User: The target is an archaeal DUF2203 family protein.

Target sequence: MSDTSEVPIYSGRPMSITDLLNHETAISEIPSGAKIVTIEEARMGLKEASRCLVELQAISDISGDLTEELDIILESYDSKHDHVTEIADYLASMIQSWHSVVKRLESTGARMACLELGRLEWYGVVDEKVVQYSWCIGEEDIEWYHELNSSFLSRKPLIEA

Starting nanobody sequence: EVQLVESGGGLVQPGGSLRLSCAASGRTDDIYFMAWFRQAPGQEREFVAGILATGSLTLYADSVRGRFTNSRDNSKNTLYLQMNSLRAEDTAVYYCAAAAPGGTRPRNPRLSPQYWGQGTLVTVSS

Here is the predicted structure of the unmutated complex.
Amino acid sequence: MSDTSEVPIYSGRPMSITDLLNHETAISEIPSGAKIVTIEEARMGLKEASRCLVELQAISDISGDLTEELDIILESYDSKHDHVTEIADYLASMIQSWHSVVKRLESTGARMACLELGRLEWYGVVDEKVVQYSWCIGEEDIEWYHELNSSFLSRKPLIEA
Amino acid sequence: EVQLVESGGGLVQPGGSLRLSCAASGRTDDIYFMAWFRQAPGQEREFVAGILATGSLTLYADSVRGRFTNSRDNSKNTLYLQMNSLRAEDTAVYYCAAAAPGGTRPRNPRLSPQYWGQGTLVTVSS
Repeated sequence: MSDTSEVPIYSGRPMSITDLLNHETAISEIPSGAKIVTIEEARMGLKEASRCLVELQAISDISGDLTEELDIILESYDSKHDHVTEIADYLASMIQSWHSVVKRLESTGARMACLELGRLEWYGVVDEKVVQYSWCIGEEDIEWYHELNSSFLSRKPLIEA
Repeated sequence: EVQLVESGGGLVQPGGSLRLSCAASGRTDDIYFMAWFRQAPGQEREFVAGILATGSLTLYADSVRGRFTNSRDNSKNTLYLQMNSLRAEDTAVYYCAAAAPGGTRPRNPRLSPQYWGQGTLVTVSS
């Protein structure tokens, strides 16, 4: 797999060089360095991936809360330098936490498809085609997929189930 | 169903130290944020300290920064608040709180966590 040395072979099943050549167009339609996983691998990582997603939502909500507080203080005629600095330090540390949680999410193979609606996706293979497995907060397990050129609303059920 | 039980409150002199504990039980796998709040008589309940489940981010109210340390032992599902250099104004009932995705996602987990303990009284008095 010499031409894929920059594309990480992930915890999923490795593709042969013949497989890659036969599916070059489909592989080229996904981002460089993207991970392809089996449905079993996606399901095994779902608990950690969903926890990461909720942590990212929490970071987003807390940063919004702090930003509102900062706006109020900066509009104040009597604003305090130390309090502004403390909020800024919190926001800076939240950037570090965000990066850390995103790295954990990516280690499961998951991509954050929508933070607000709580949607996760994984690149996988169904019927020898590269697809995206799809999961949303509230769903018990990963039971849906859609083709690369379609969206969440066009999800199809996984046949195995 | 997350249950939170605080302990460690008591009477302490100004300048003293106290460590609060909060044991979490039930469906704790979903908890992403745990926090301490406090409420003094006649006051609104206020945020004291919060921590992400991973421990990667800790937040403190301005009034306690540098004196209080929040930490979590994930193996025991226990949240700790080490309170040093206590002052009379720290006198309050301290509540443990937790946020989890059950039902509707909390918009401001620092303001509206879903699960609360019963509280433990801390009195700082000479």

Reply: All structures and binding outcomes here are computed predictions rather than experimental measurements.

User: Is the predicted interaction with the target likely to be reinforced by R105T+R110L in the nanobody?

Reply: No, it is predicted to be undermined. In the starting CDR3, Arg105 hydrogen-bonds to target Gln57 and forms salt bridges with Asp61 and Glu116, while Arg110 pairs with target Asp65 and Glu69. The variant has no reliable pose, but removing positive charge that faces an acidic surface is a plausible cost.

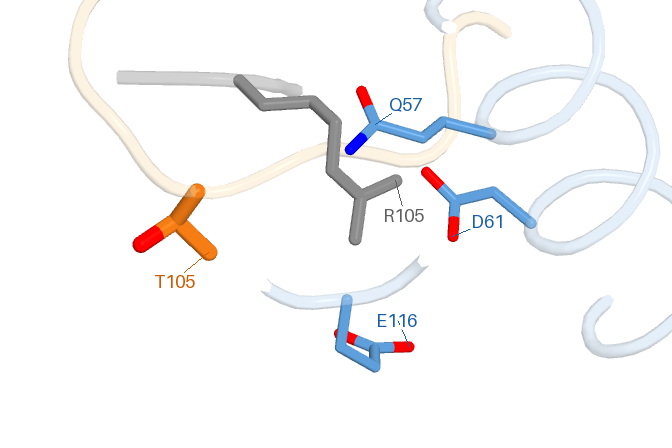
R105T, laid onto the earlier pose, with the old side chain gray, the new one orange and target Gln57, Asp61 and Glu116 blue. Throughout, dashed lines are the polar contacts of just the one model drawn; only those that persist from model to model count as bonds in the text.

User: If the Y32I+L57W variant were made, would it be expected to lose grip?

Reply: Yes, its predicted grip would loosen. Tyr32 in CDR1 rests against target Val54 and Ala58, and Leu57 in CDR2 against target Met94. Isoleucine may cover too little or tryptophan crowd its site, though neither can be placed with confidence.

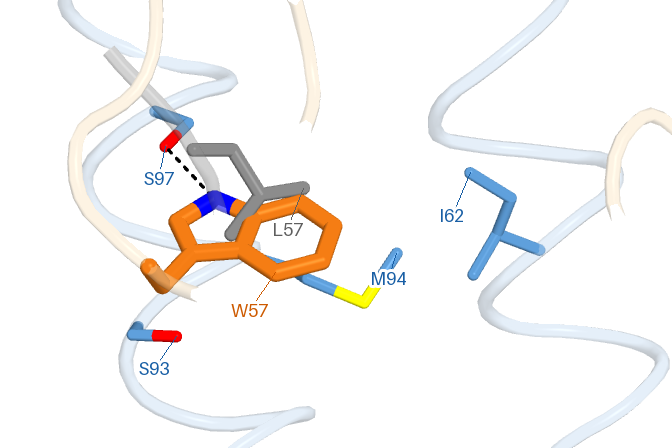
L57W beside target Ile62, Ser93, Met94 and Ser97.

User: Is predicted binding worse or better with T58S+P109A?

Reply: Worse, as modelled. Thr58 in CDR2 only grazes target Tyr90, whereas Pro109 in CDR3 sits against target Asp61 and Ile62. Losing proline could cost both packing and loop stiffness, but the variant's pose is uncertain.

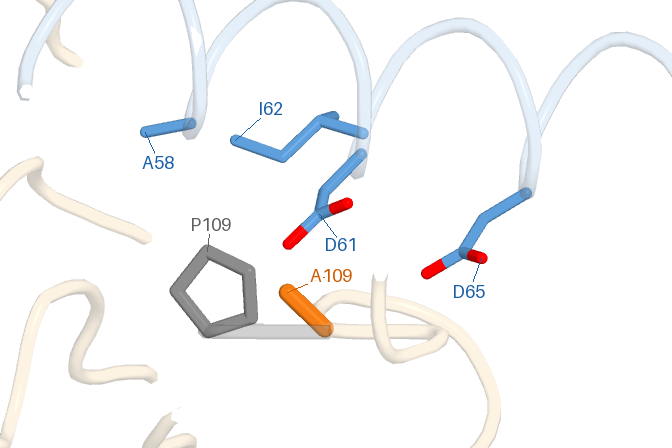
P109A with target Ala58, Asp61, Ile62 and Asp65.

User: Would the R107K+P109M variant be expected to bind less well than the running best?

Reply: Yes, weaker binding is predicted. These CDR3 mutations replace both that proline and Arg107, which forms a salt bridge with target Glu116. Lysine keeps the charge, so arginine's shape or proline's rigidity may matter. The new contacts are unresolved.

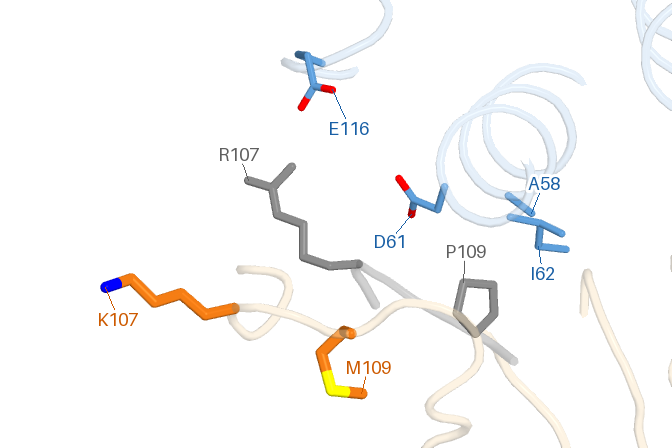
R107K+P109M, laid onto the earlier pose, with target Ala58, Asp61, Ile62 and Glu116.

User: Is R107Y+P109H likely to reinforce the modelled interaction?

Reply: No, it is expected to undermine it. Tyrosine cannot reproduce the binder's salt bridge to target Glu116, and histidine lacks proline's backbone constraint. No dependable pose emerges. Every replacement of binder Pro109 has fared worse, though always alongside another mutation.

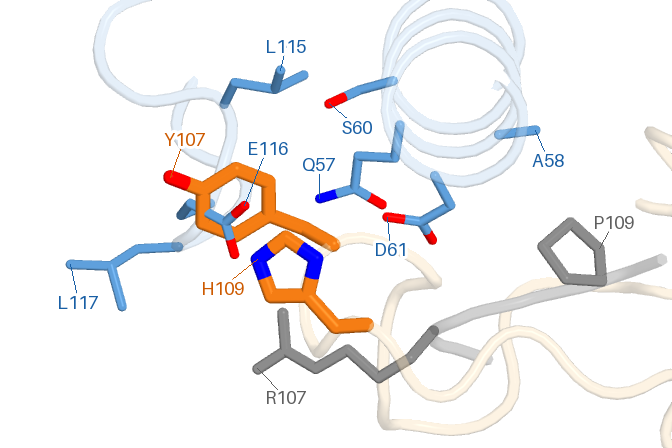
R107Y+P109H, laid onto the earlier pose, near target Gln57, Ala58, Asp61 and Glu116.

User: Would a D29I+S56A variant lose grip in the predictions?

Reply: Yes, its computed grip would loosen. Asp29 in CDR1 brushes target Lys47 and Arg51, and Ser56 in CDR2 brushes target Ser97. Polar side chains may suit these neighbours even with little direct contact, especially an acid near basic residues. There is no trustworthy pose to confirm this.

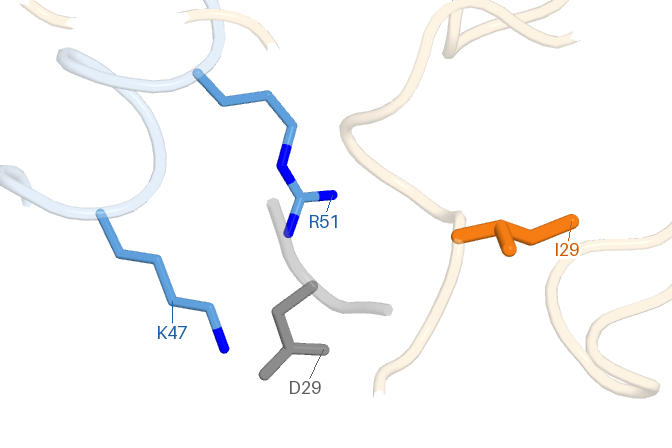
D29I, laid onto the earlier pose, with target Lys47 and Arg51.

User: Does binding come out worse or better when L59I+R110W is modelled?

Reply: It is predicted to be worse, so the starting design remains the running best. Leu59 in CDR2 lies against target Ile62 and Tyr90, where isoleucine's branching may fit poorly. Tryptophan also cannot supply the salt bridges of binder Arg110. Where either new side chain settles is unclear.

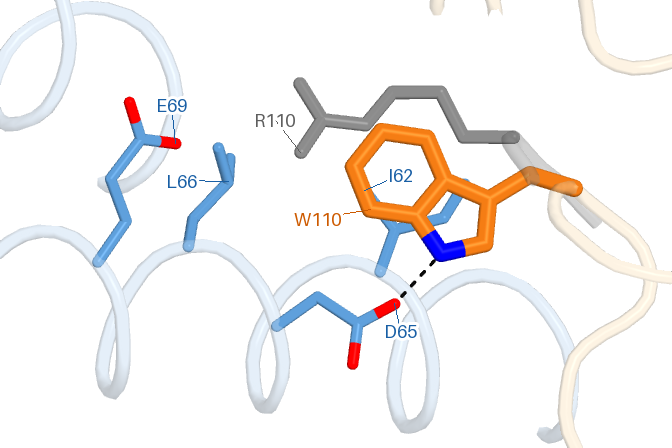
R110W among target Ile62, Asp65, Leu66 and Glu69.

User: Would G103K+N108D be expected to bind less well than the running best?

Reply: No, better binding is expected, and this becomes the running best. In CDR3, neither Gly103 nor Lys103 holds a steady contact. Binder Asn108 only skims target Asp61 and Asp65, while Asp108 presses against both and against Ile62.

The contacts do not readily explain the gain. Asp108 brings a like charge near target Asp65, and the binder loses Phe33's packing with Ile62, Arg105's hydrogen bond to Gln57 and Arg110's salt bridge to Asp65.

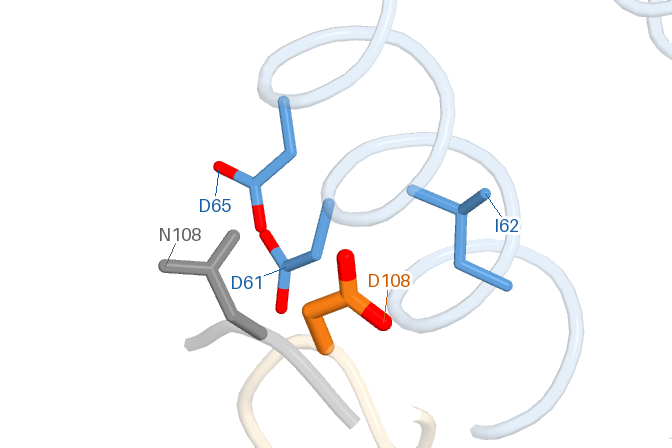
N108D next to target Asp61, Ile62 and Asp65.

User: Is the predicted interaction likely to be reinforced by adding S56F+L59W?

Reply: No, it is predicted to be severely undermined. In the running best, CDR2's Ser56 hydrogen-bonds to target Glu55 and has a backbone hydrogen bond with Ser97, while Leu59 meets target Ile62 and Tyr90. Phenylalanine removes the hydroxyl, and the large rings may not fit, although the variant cannot be reliably positioned.

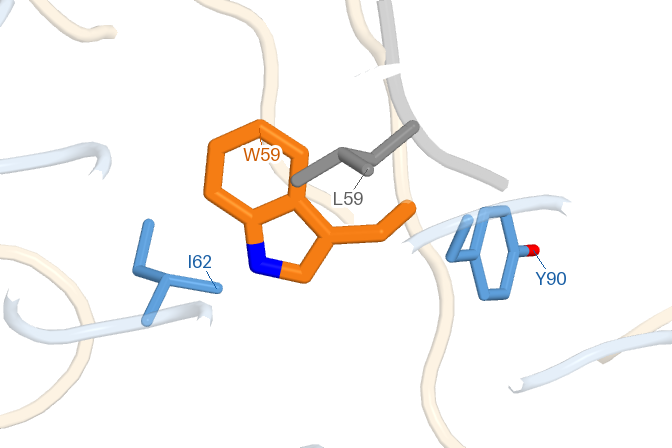
L59W with target Ile62 and Tyr90.

User: If the T54V+P101V variant were made, would its modelled grip loosen?

Reply: No, its predicted grip would tighten greatly, making it the running best. In CDR2, Thr54 hydrogen-bonds to target Glu55 and touches Arg104. Its valine replacement nestles among target Arg51, Glu55, Val101 and Arg104, with a backbone hydrogen bond to Glu55. In CDR3, Pro101 contacts target Val54, and valine there also reaches Ser50 and Arg51.

The pose shifts. CDR1 gains a salt bridge from Asp30 to target Lys47 and a backbone hydrogen bond from Ile31 to target Arg51, although binder Arg27 nears the like-charged Lys47 and some packing with target Gln57, Ala58 and Ile59 goes. The valines plausibly suit the nonpolar stems of the target's charged side chains, but neither can be credited alone.

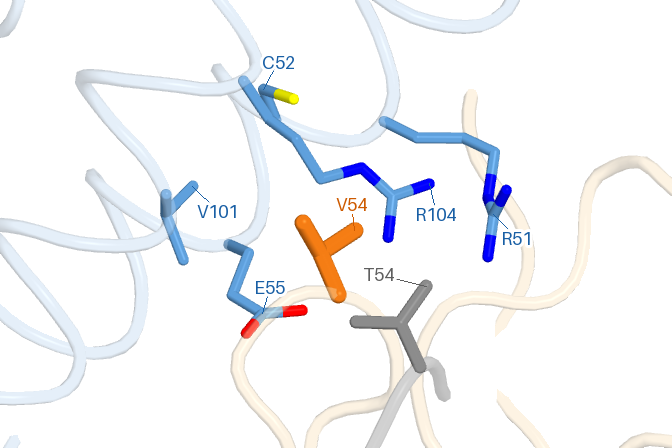
T54V among target Arg51, Cys52, Glu55, Val101 and Arg104.

User: Is computed binding worse or better with A53L+G55S?

Reply: Better, by prediction, and both CDR2 mutations join the running best. Both positions keep their backbone hydrogen bonds to target Glu55. Ser55 adds another hydrogen bond to Glu55 and contacts target Ser97, while Leu53 gains no new partner.

Elsewhere, binder Arg105 gains contacts with target Gln57, Asp61 and Glu116, as binder Tyr32, Leu57 and Arg107 lose some packing. A small hydroxyl beside a carboxylate is an appealing explanation, though serine's effect is not isolated.

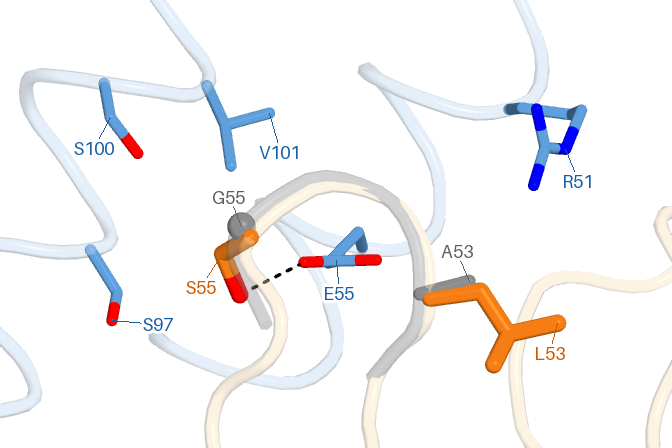
A53L+G55S with target Arg51, Glu55, Ser97, Ser100 and Val101.

User: Would weaker binding be expected from K103V+P106L than from the running best?

Reply: Yes, much weaker binding is predicted. In CDR3, Pro106 lies on target Val54, whereas Leu106 meets Ala58. Binder Lys103 now grazes target Ile137 and Gly138, and valine finds no steady partner. Binder Asp29 and Arg105 lose packing while other residues gain some. Losing proline's stiffness or lysine's charge may unsettle the loop.

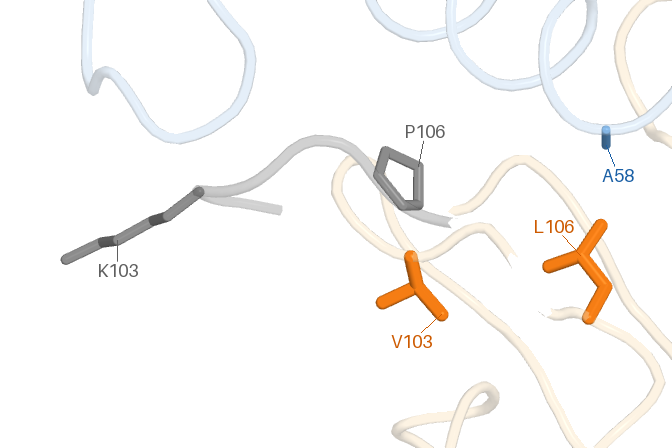
K103V+P106L with target Ala58, the old binder laid onto the new pose.

User: Is Y32Q+L52Y expected to reinforce the interaction?

Reply: No, it is expected to undermine it badly. In CDR1, Gln32 keeps tyrosine's contact with target Val54 and adds packing and a hydrogen bond to Arg51's backbone. In CDR2, Leu52 touches target Glu55, and Tyr52 extends to Ala58 and Ile62 too.

However, CDR3 loses Arg107's salt bridge to target Glu116, plus packing against target Ser50 and Ala58. The local gains may come at the expense of how that loop sits.

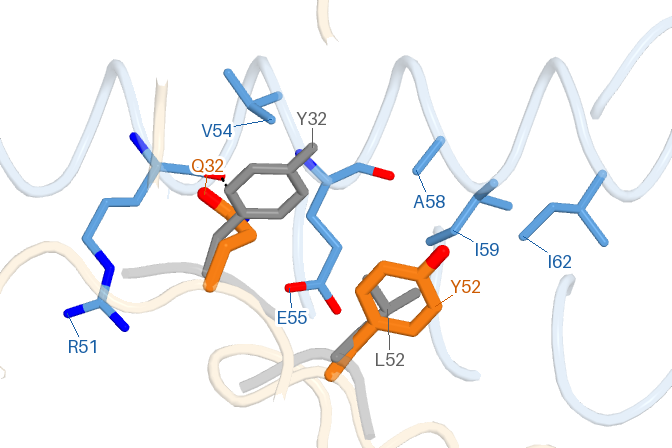
Y32Q+L52Y beside target Arg51, Val54, Glu55, Ala58 and Ile62.

User: Would a K103I+D108E variant be predicted to lose grip?

Reply: Yes, its modelled grip would loosen sharply. Neither new CDR3 residue holds a steady contact, so Asp108's packing with target Ile62 and Lys103's light touch both go. Binder Arg105 loses its salt bridge to target Asp61, although framework Arg65 gains one to target Glu86. Glutamate keeps the charge, which points to its extra length or the missing lysine as possible causes.

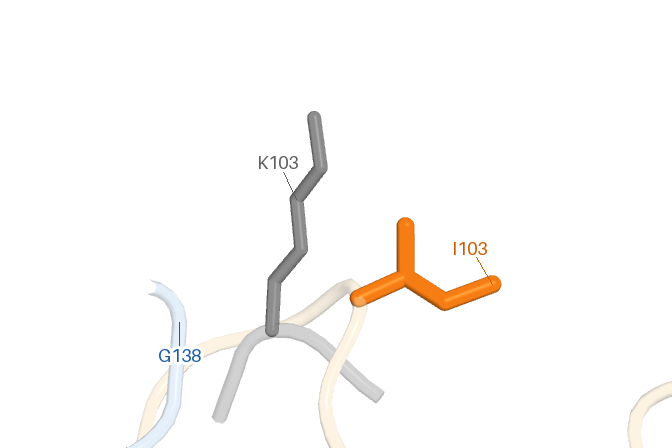
K103I near target Gly138.

User: Is predicted binding worse or better with Y32F+L57I?

Reply: Neither; it is computed to be about unchanged, and the running best stays. Binder Phe32 keeps the contact with target Val54 and adds Glu55, suggesting that tyrosine's hydroxyl is dispensable. Binder Leu57 lies along target Ser93 and Ser97, while Ile57 meets Ile59, Met94 and Ser97. Gains and losses elsewhere appear to balance.

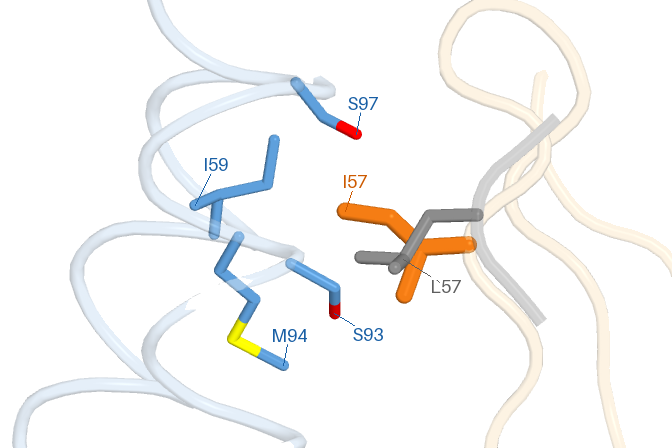
L57I with target Ile59, Ser93, Met94 and Ser97.

User: Would the L53F+L59E variant be predicted to bind less well than the running best?

Reply: Yes, far weaker binding is expected. In CDR2, Phe53 retains the backbone hydrogen bond to target Glu55, and Glu59 still touches target Tyr90. But framework Tyr60 loses its backbone hydrogen bond to Tyr90, and binder Asp108 leaves target Ile62, despite gains at binder Leu57 and Arg105. A carboxylate may be costly on this nonpolar patch, though phenylalanine's bulk could also contribute.

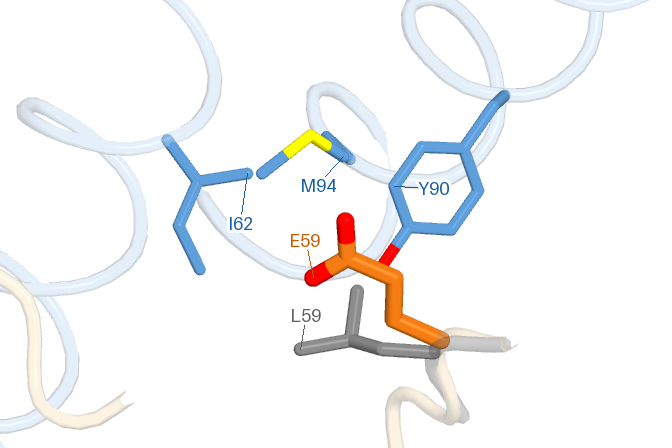
L59E beside target Ile62, Tyr90 and Met94.

User: Is the modelled interaction likely to be reinforced by L57F+G102N?

Reply: No, it is predicted to stay much as it is, so neither mutation is kept. Binder Phe57 adds target Tyr90 and Met94 to leucine's contacts with Ser93 and Ser97. In CDR3, Gly102 skims target Ile137 and Gly138, while Asn102 has no stable partner. Binder Arg105 loses packing and its salt bridge to target Asp61, perhaps offsetting the ring's broader coverage.

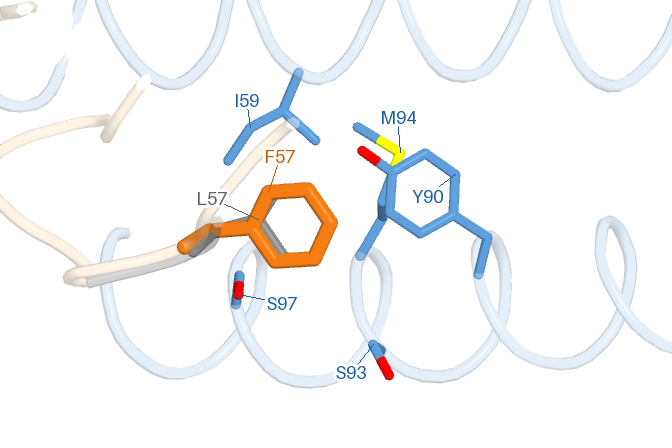
L57F among target Ile59, Tyr90, Ser93, Met94 and Ser97.

User: If the S55H+D108A variant were made, would it be expected to lose grip?

Reply: Yes, its predicted grip would loosen greatly. Binder His55 gives up serine's hydrogen bonds to target Glu55, instead bonding to Ser93 and leaning on Tyr90 and Met94. Binder Ala108 loses aspartate's packing with target Ile62 and scarcely reaches Asp61. The salt bridge from binder Asp30 to target Lys47 also goes. Histidine may be too large for serine's site, though the two mutations cannot be separated.

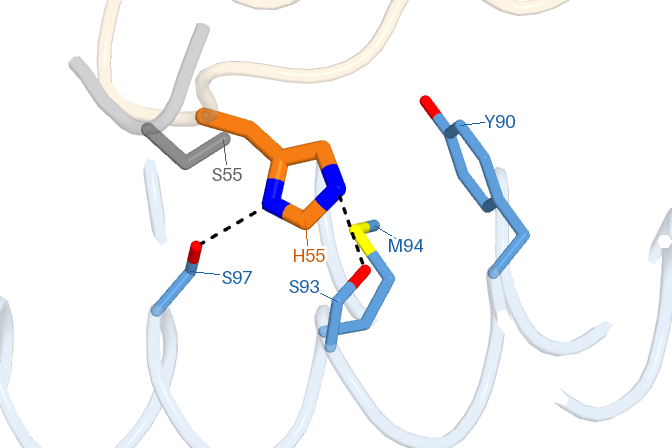
S55H with target Tyr90, Ser93, Met94 and Ser97, the old binder laid onto the new pose.

User: Which design is best overall?

Reply: The design carrying A53L+T54V+G55S+P101V+G103K+N108D, which has a confidently modelled interface and is predicted to bind far better than the start.

Final sequence: EVQLVESGGGLVQPGGSLRLSCAASGRTDDIYFMAWFRQAPGQEREFVAGILLVSSLTLYADSVRGRFTNSRDNSKNTLYLQMNSLRAEDTAVYYCAAAAVGKTRPRDPRLSPQYWGQGTLVTVSS

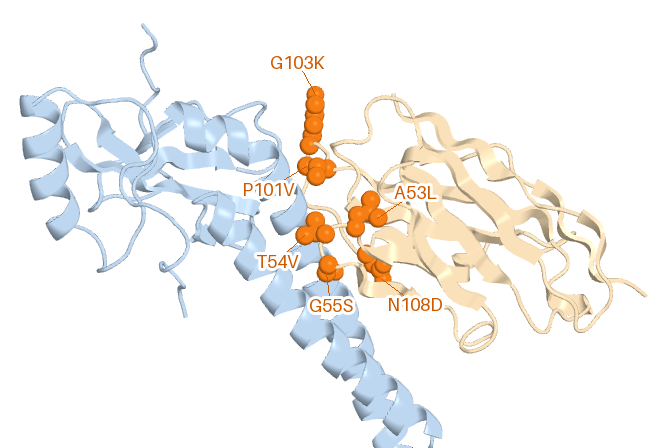
The final complex, with the target pale blue, the binder pale orange and side chains that differ from the start as orange spheres.

User: What does this target want from a binder?

Reply: The predictions favor a CDR2 that surrounds target Glu55, with backbone hydrogen bonds from binder positions 53 to 55, a compact nonpolar valine at 54 and a small hydrogen-bonding serine at 55. Binder Leu59 and the Tyr60 backbone hold target Tyr90. In CDR1, acidic Asp29 and Asp30 pair with target Lys47, and an aromatic ring at 32 covers target Val54.

In CDR3, they favor Val101 and Pro106 against target Val54, Pro109 against Ala58, Asp108 and Arg110 against Ile62, and arginines at 105 and 107 facing the acidic patch of target Asp61 and Glu116. Binder Lys103 seems worth keeping despite its faint contacts.

Binder position 57 tolerates isoleucine or phenylalanine, but extra contacts alone do not ensure better predicted binding. The predictions disfavor variants that put bulky rings at binder positions 52, 53, 55 or 56, place tryptophan at 57, replace Leu59, or remove the CDR3 arginines, Pro106 or Pro109. Because the mutations all come in pairs, each single-position preference remains an inference.